Changing a three-helix minibinder against a hemerythrin-like protein

The target is a hemerythrin-like protein from Rhodospirillales; the sequence used here may be only one domain of it. The binder is an 80-residue minibinder. Every structure and every binding outcome below is computed, not measured in a laboratory.

Target: MNQTNPLPEWTDDLSVNVEIIDEDHQAFFRLAALMNDVTSTPDNDQPYLIETSINILEEYIEGHFLREQKAMAKADYAYLVEHIAAHDAFADRVTRIIQDYRQTGSIEKIGTLAHLVTDWLNNHIRVVDAQYKGILTNANVDDRPLVYMAAGLDTELVS
Starting design: MKKSSKKKRRMLEELLDLLYKIAKRYQRYIAEYDPDVDDGELNLEKILKYAKKHFSPEKYKRVEKYFREIEKLEKLLEKI

In the starting model, the binder lays its first and third helices against the target. Near the start of helix 1, Lys7 and Lys8 meet a polar stretch of the target around Thr41, Asp43 and Asp45. Further along, Met11, Leu15, Leu18, Leu19 and Ile22 face a largely greasy groove lined by the target's Leu34, Ile56 and Tyr60. Tyr26 and Tyr29 reach the target's Pro145 region. On helix 3, Arg62 and Tyr66 meet the target's Glu59, while Glu69, Leu73 and Leu76 lie by its Tyr48. This starting design is the first baseline. Each design below is compared with the baseline of its moment and replaces it only if it is predicted to bind better.

1. The first design carries Y66F/L73D/L76V, all on helix 3. In the baseline, Tyr66 hydrogen-bonds to the target's Glu59, Leu73 rests on Tyr48, and Leu76 touches Asp45 and Tyr48. The combination is predicted to destabilize the complex, so the baseline stays. Phe66 still lies against Glu59 but has no hydroxyl to bond with it. Asp73 gains a hydrogen bond to Tyr48, Val76 keeps only Tyr48, and the whole pose shifts. The lost Glu59 bond may contribute, though the three changes cannot be separated.

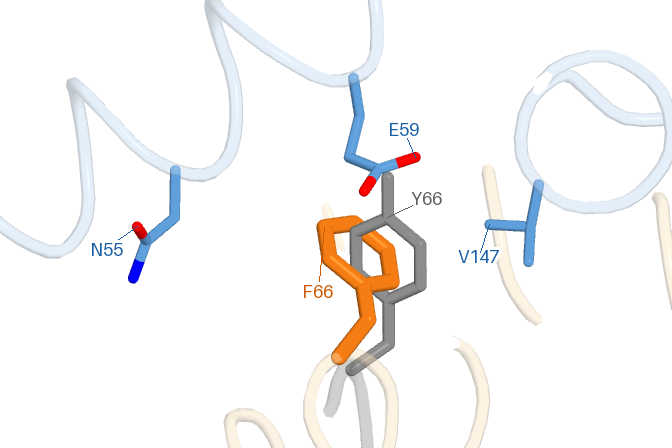
Close-up of Y66F, with the old side chain gray, the new one orange and the target's Asn55, Glu59 and Val147 blue. Each close-up shows one of several predicted models, with close polar atoms joined by dashes; the text follows the consensus of the predictions, so the two can differ.

2. The next design makes E14G/K59R/L73K. Glu14, on helix 1, forms a salt bridge with the target's Arg30 and touches Leu34. On helix 3, Lys59 contacts Val147 and Leu153, and Leu73 contacts Tyr48. Predicted binding is essentially unchanged, and the baseline stays. Gly14 has almost no contact left. Arg59 reaches Val147, Tyr148 and Ala151, while Lys73 hydrogen-bonds to Tyr48 and Thr52. The new helix 3 contacts may offset the lost salt bridge.

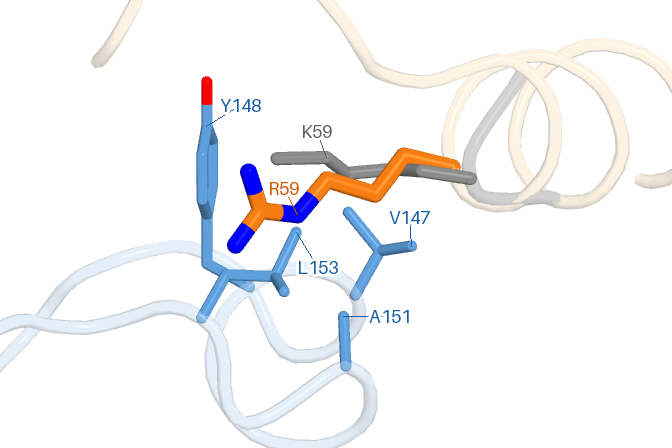
Close-up of K59R beside the target's Val147, Tyr148, Ala151 and Leu153.

3. Here the changes are L15F/L76M. Leu15 sits mid-helix 1 against the target's Leu34 and Thr52; Leu76 lies near the end of helix 3, by Asp45 and Tyr48. The pair is predicted to be neutral, and the baseline stays. Phe15 spreads over Leu34, Val38, Leu49, Thr52, Ser53 and Ile56, and Met76 keeps the contacts of Leu76. However, Met11 loses Leu34 and Leu73 loses Tyr48, which may cancel what the larger ring gains.

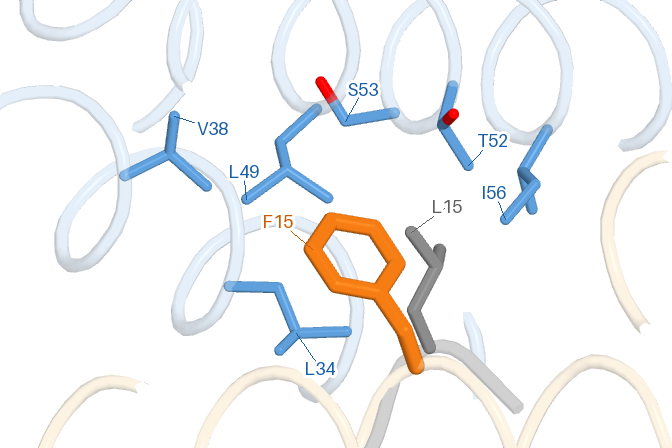
Close-up of L15F with the target's Leu34, Val38, Leu49, Thr52, Ser53 and Ile56.

4. This design combines L18F on helix 1 with E69S on helix 3. Leu18 contacts the target's Ala27, Arg30 and Leu31; Glu69 hydrogen-bonds to Tyr48 and Thr52. Predicted binding is improved, so both changes are carried forward into a new baseline. Phe18 gives up Ala27 but now covers Arg30, Leu31, Leu34, Ile56 and Tyr60. Ser69 keeps only the bond to Tyr48. The larger aromatic side chain probably suits this greasy groove, although Ser69 came with it and its share is unknown.

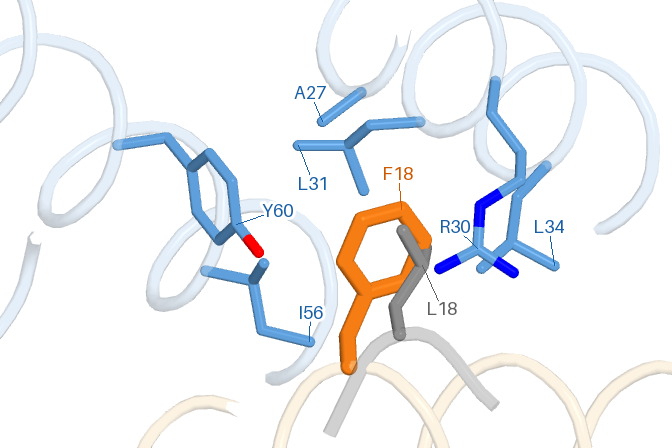
Close-up of L18F with the target's Ala27, Arg30, Leu31, Leu34, Ile56 and Tyr60.

5. Two positions change in L15V/S69Y. In the new baseline, Leu15 contacts the target's Leu34, Leu49 and Ser53, and Ser69 hydrogen-bonds to Tyr48. The design is predicted to be deleterious and is set aside. Val15 is left with only a faint contact to Leu34, whereas Tyr69 gains Thr52 and a hydrogen bond to Asn55. Valine is shorter than leucine, so lost greasy contact at position 15 is a plausible cause.

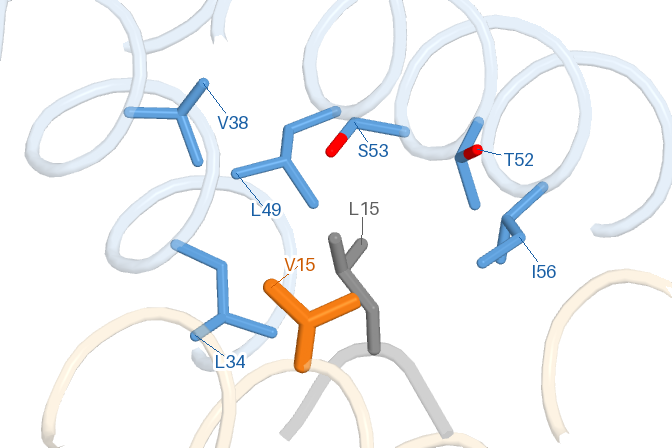
Close-up of L15V with the target's Leu34, Val38, Leu49, Thr52, Ser53 and Ile56.

6. Two histidines arrive together in L15H/L19H. Leu15 has the contacts just described, and Leu19, one turn further along, rests on the target's Ile56. The model sees no real difference in binding, and the baseline stays. His15 touches Leu34, Leu49 and Thr52, and hydrogen-bonds to Ser53 and to the backbone of Leu49. His19 still meets Ile56. The new polar bonds may repay some of the lost greasy character.

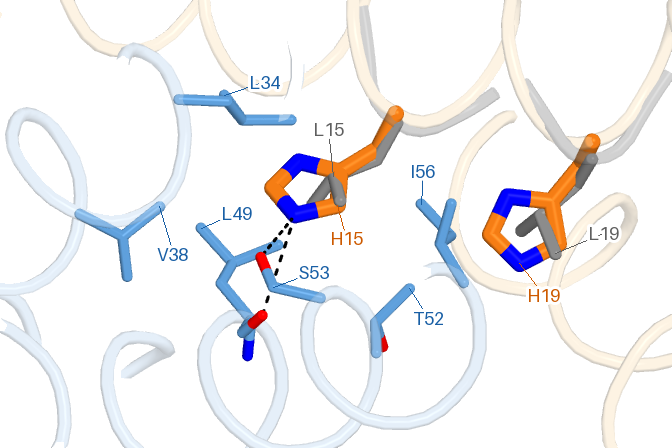
Close-up of L15H and L19H with the target's Leu34, Val38, Leu49, Thr52, Ser53 and Ile56.

7. The changes now move to both ends of the interface: K7Y/K8E/L76Y. Lys7 hydrogen-bonds to the target's Thr41, Lys8 forms salt bridges with Asp43 and Asp45, and Leu76 touches Asp45. Together they are predicted to destabilize the complex strongly, and the baseline stays. Tyr7 lies on Thr41 and Pro42, Glu8 meets only Gln46, and Tyr76 finds no lasting partner. A negative Glu8 cannot pair with the two aspartates and should be repelled by them, a likely part of the loss.

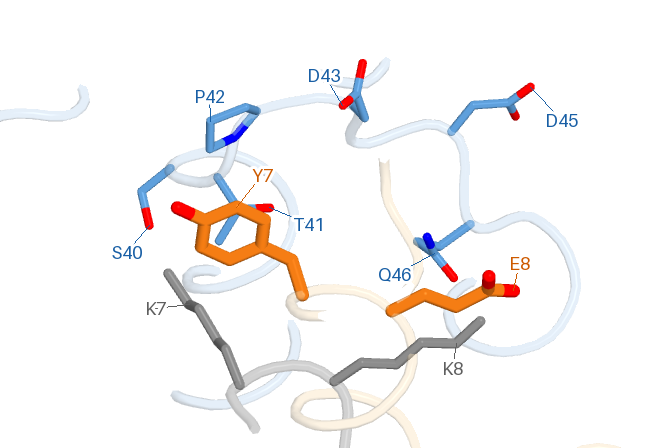
Close-up of K8E and K7Y with the target's Ser40, Thr41, Pro42, Asp43, Asp45 and Gln46.

8. Two tryptophans are tried in Y29W/H54W. Tyr29, late in helix 1, contacts the target's Arg144 and Tyr148; His54, on helix 2, has no lasting contact. Predicted binding is unchanged, and so is the baseline. Trp29 swaps its partners for Leu153 and Leu157, and Trp54 only grazes Leu157. One set of aromatic contacts seems to replace another at little net cost.

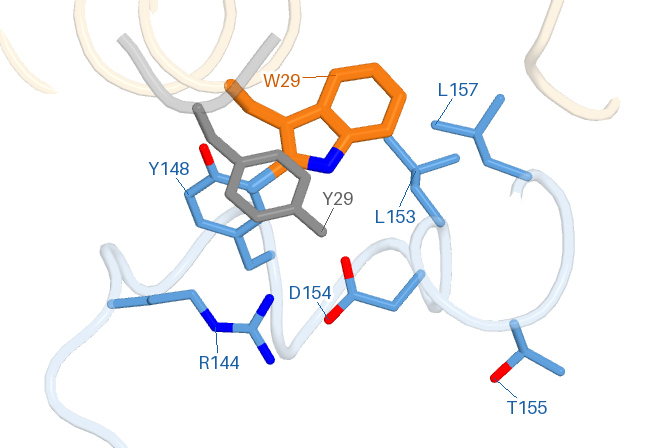
Close-up of Y29W with the target's Arg144, Tyr148, Leu153, Asp154, Thr155 and Leu157.

9. This design makes L15R/R62Y. Leu15 still sits against the target's Leu34, Leu49 and Ser53, while Arg62 on helix 3 forms salt bridges with Glu59 and Glu62. Predicted binding is reduced, and the baseline stays. Arg15 hydrogen-bonds to Ser53 and to the backbone of Leu49, but loses Leu34. Tyr62 touches Glu59 and, being uncharged, can form neither salt bridge. Either position could account for the loss.

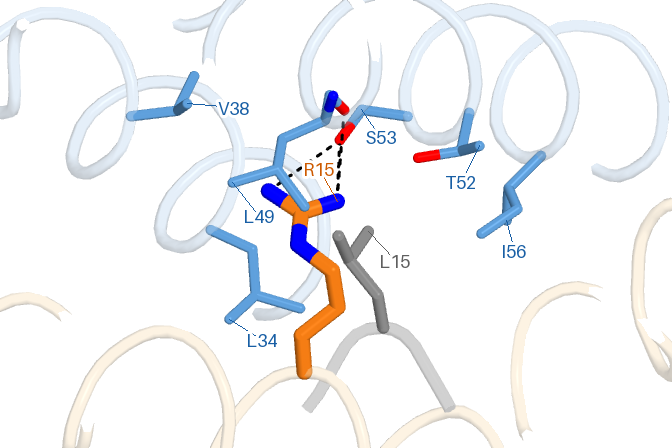
Close-up of L15R with the target's Leu34, Val38, Leu49, Thr52, Ser53 and Ile56.

10. Two conservative swaps make up E32D/K65R. Glu32, near the end of helix 1, has no lasting contact with the target, and Lys65 on helix 3 only brushes Asn55. The pair is predicted to be beneficial; both changes are kept, and this design becomes the baseline. Asp32 forms a salt bridge with the target's Arg144, Arg65 settles against Asn55, and the binder's Tyr26 gains a hydrogen bond to Glu59. The added polar and charged contacts fit the improvement but do not show which change matters more.

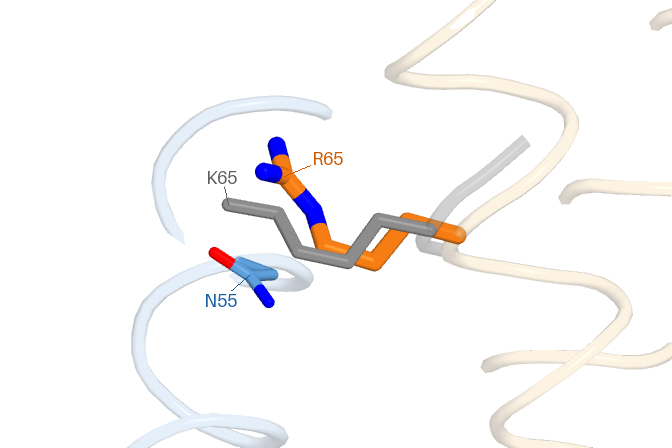
Close-up of K65R beside the target's Asn55.

11. The changes are Y26E/L76A. Tyr26, on helix 1, hydrogen-bonds to the target's Glu59 and also touches Val147; Leu76 touches Asp45. This design is predicted to destabilize the complex, leaving the baseline in place. Glu26 loses both partners and meets Tyr148 instead, while Ala76 has little contact. Putting a negative side chain near Glu59 is probably unfavorable, though the trimmed position 76 may also count.

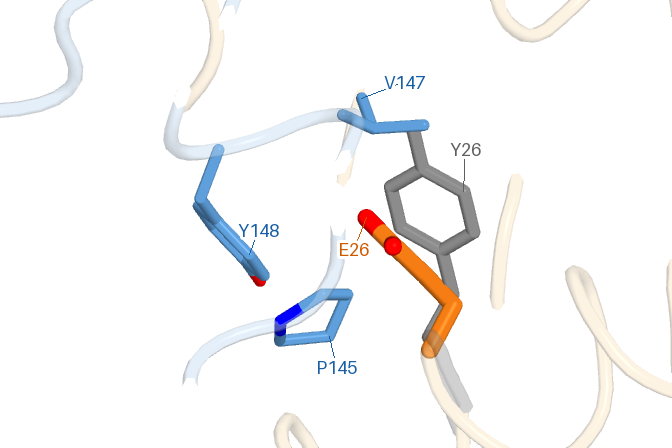
Close-up of Y26E with the target's Pro145, Val147 and Tyr148.

12. Three helix 1 positions change in M11P/F18L/K21R. Met11 contacts the target's Leu34, Asp37, Val38 and Thr41; Phe18 covers the groove described in design 4; Lys21 sits near the like-charged Arg30. Predicted binding is reduced, and the baseline stays. Pro11 loses Leu34, Leu18 keeps only Ile56, and Arg21 still faces Arg30. The pose shifts, and Lys8 loses Asp43. Proline usually disturbs a helix, which may explain part of this, as may the smaller Leu18.

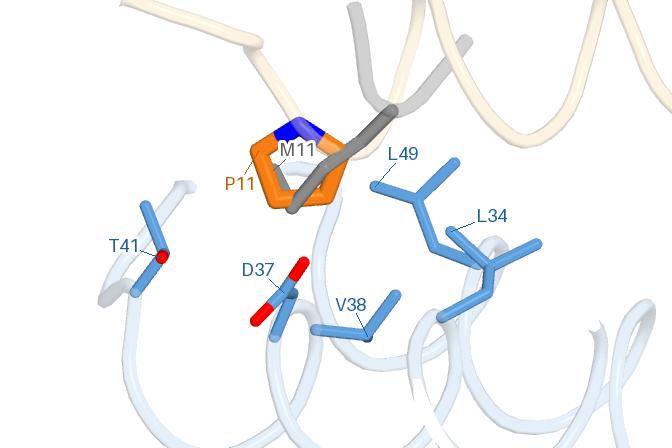
Close-up of M11P with the target's Leu34, Asp37, Val38, Thr41 and Leu49.

13. The set here is L15Q/I22T/L76Y. Leu15 has its usual partners, Ile22 on helix 1 touches the target's Ile56, Glu59 and Tyr60, and Leu76 touches Asp45. The outcome is predicted to be deleterious, so the baseline stays. Gln15 keeps Leu34, gains Thr52 and Ile56, and hydrogen-bonds to Ser53 and the backbone of Leu49. Tyr76 now reaches Tyr48 as well as Asp45. Thr22, smaller and more polar, hardly meets Tyr60, and this lost greasy contact is one possible cause.

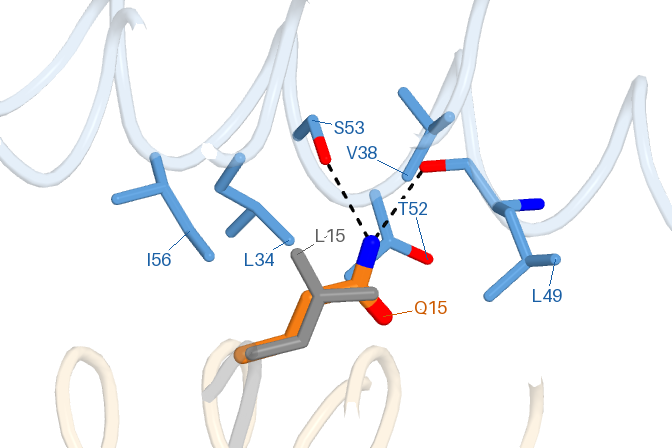
Close-up of L15Q with the target's Leu34, Val38, Leu49, Thr52, Ser53 and Ile56.

14. In Y29H/F55M, Tyr29 starts against the target's Ala150, and Phe55, in a loop, has no lasting contact. The complex is predicted to be less stable, and the baseline stays. Yet His29 contacts Arg144 and Pro145, and Met55 gains Ala151 and Leu153. The pose shifts, however, and Tyr26 loses its hydrogen bond to Glu59 while Arg65 leaves Asn55. Those distant losses may outweigh the local gains.

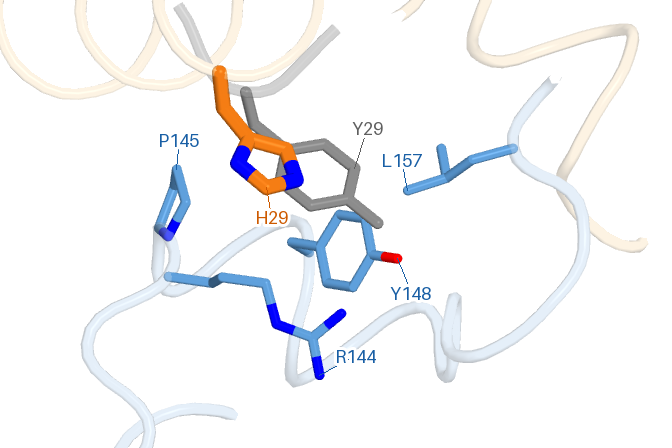
Close-up of Y29H with the target's Arg144, Pro145, Tyr148 and Leu157.

15. This design carries K7R/R25G/E78K. Lys7 hydrogen-bonds to the target's Thr41 and touches Asp37. Arg25 on helix 1 lies against Pro145 but close to the like-charged Arg67, and Glu78 on helix 3 has no lasting contact. Predicted binding is improved, and all three changes join the baseline. Arg7 hydrogen-bonds to both Ser40 and Thr41, Gly25 makes only slight contacts, and Lys78 still makes none. Relief from the repulsion at Arg67 may help, but the extra bond from Arg7 could too.

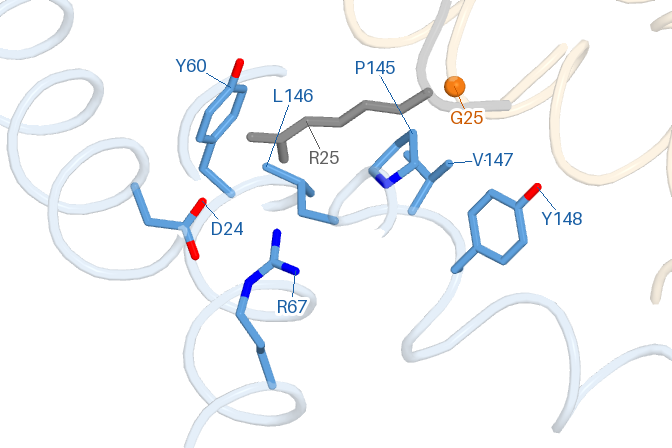
Close-up of R25G with the target's Asp24, Tyr60, Arg67, Pro145, Leu146, Val147 and Tyr148.

16. Two helix 3 positions change in K59R/R68D. Lys59 forms a salt bridge with the target's Glu62 and touches Asp154; Arg68 only skims Tyr48. The pair is predicted to be neutral, and the baseline stays. Arg59 keeps Glu62, adds a salt bridge with Asp154 and reaches Ala150 and Ala151, while Asp68 is as loosely placed as before. The contacts do not explain why these additions bring no gain.

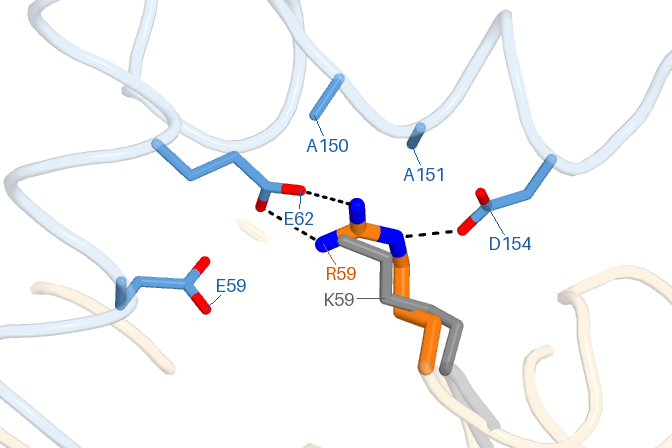
Close-up of K59R with the target's Glu59, Glu62, Ala150, Ala151 and Asp154.

The overall best is therefore the design from paragraph 15, which carries K7R/L18F/R25G/E32D/K65R/E69S/E78K relative to the start. It is predicted to bind far better than the starting design, with a confidently modelled interface. In this final model, Asp32 hydrogen-bonds to the target's Tyr148 rather than pairing with Arg144.

Final design: MKKSSKRKRRMLEELLDFLYKIAKGYQRYIADYDPDVDDGELNLEKILKYAKKHFSPEKYKRVERYFRSIEKLEKLLKKI

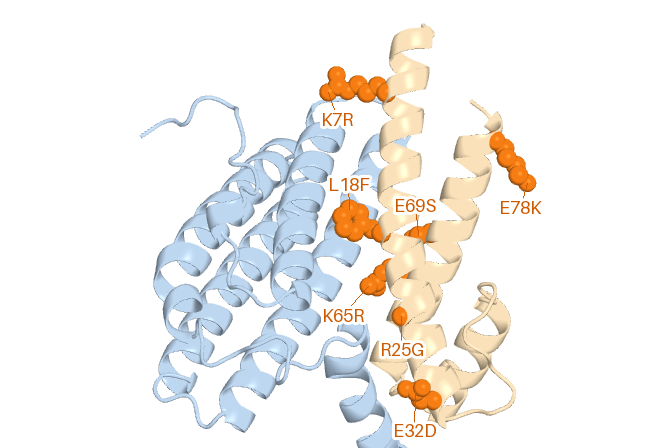
The whole final complex, with the target pale blue, the binder pale orange and the side chains that differ from the start shown as orange spheres.

What does this target want from a binder? The predictions favor a greasy, well-filled stripe along helix 1. Position 18 does best with a large aromatic such as phenylalanine, against the target's Leu31, Leu34, Ile56 and Tyr60. Leucine serves well at position 15; phenylalanine and histidine are tolerated there in the pairs tried, while valine, arginine and glutamine appear only in weaker sets. Keeping Met11 and Ile22 is also prudent, since proline and threonine there came with losses.

Charge matters around this stripe. Positions 7 and 8 suit positive side chains, facing Ser40 and Thr41, and Asp43 and Asp45, respectively. At position 62, arginine pairs with Glu59 and Glu62. Tyrosines at 26 and 66 can both hydrogen-bond to Glu59, and replacing either coincided with weaker predicted binding. Position 59 accepts lysine or arginine, and position 29 accepts tyrosine or tryptophan, with histidine less promising.

The predictions advise against negative side chains facing Asp43, Asp45 or Glu59, proline within helix 1, and a positive side chain crowding Arg67. Because the changes were always made in groups, each of these lessons is a well-supported guess, not an isolated effect.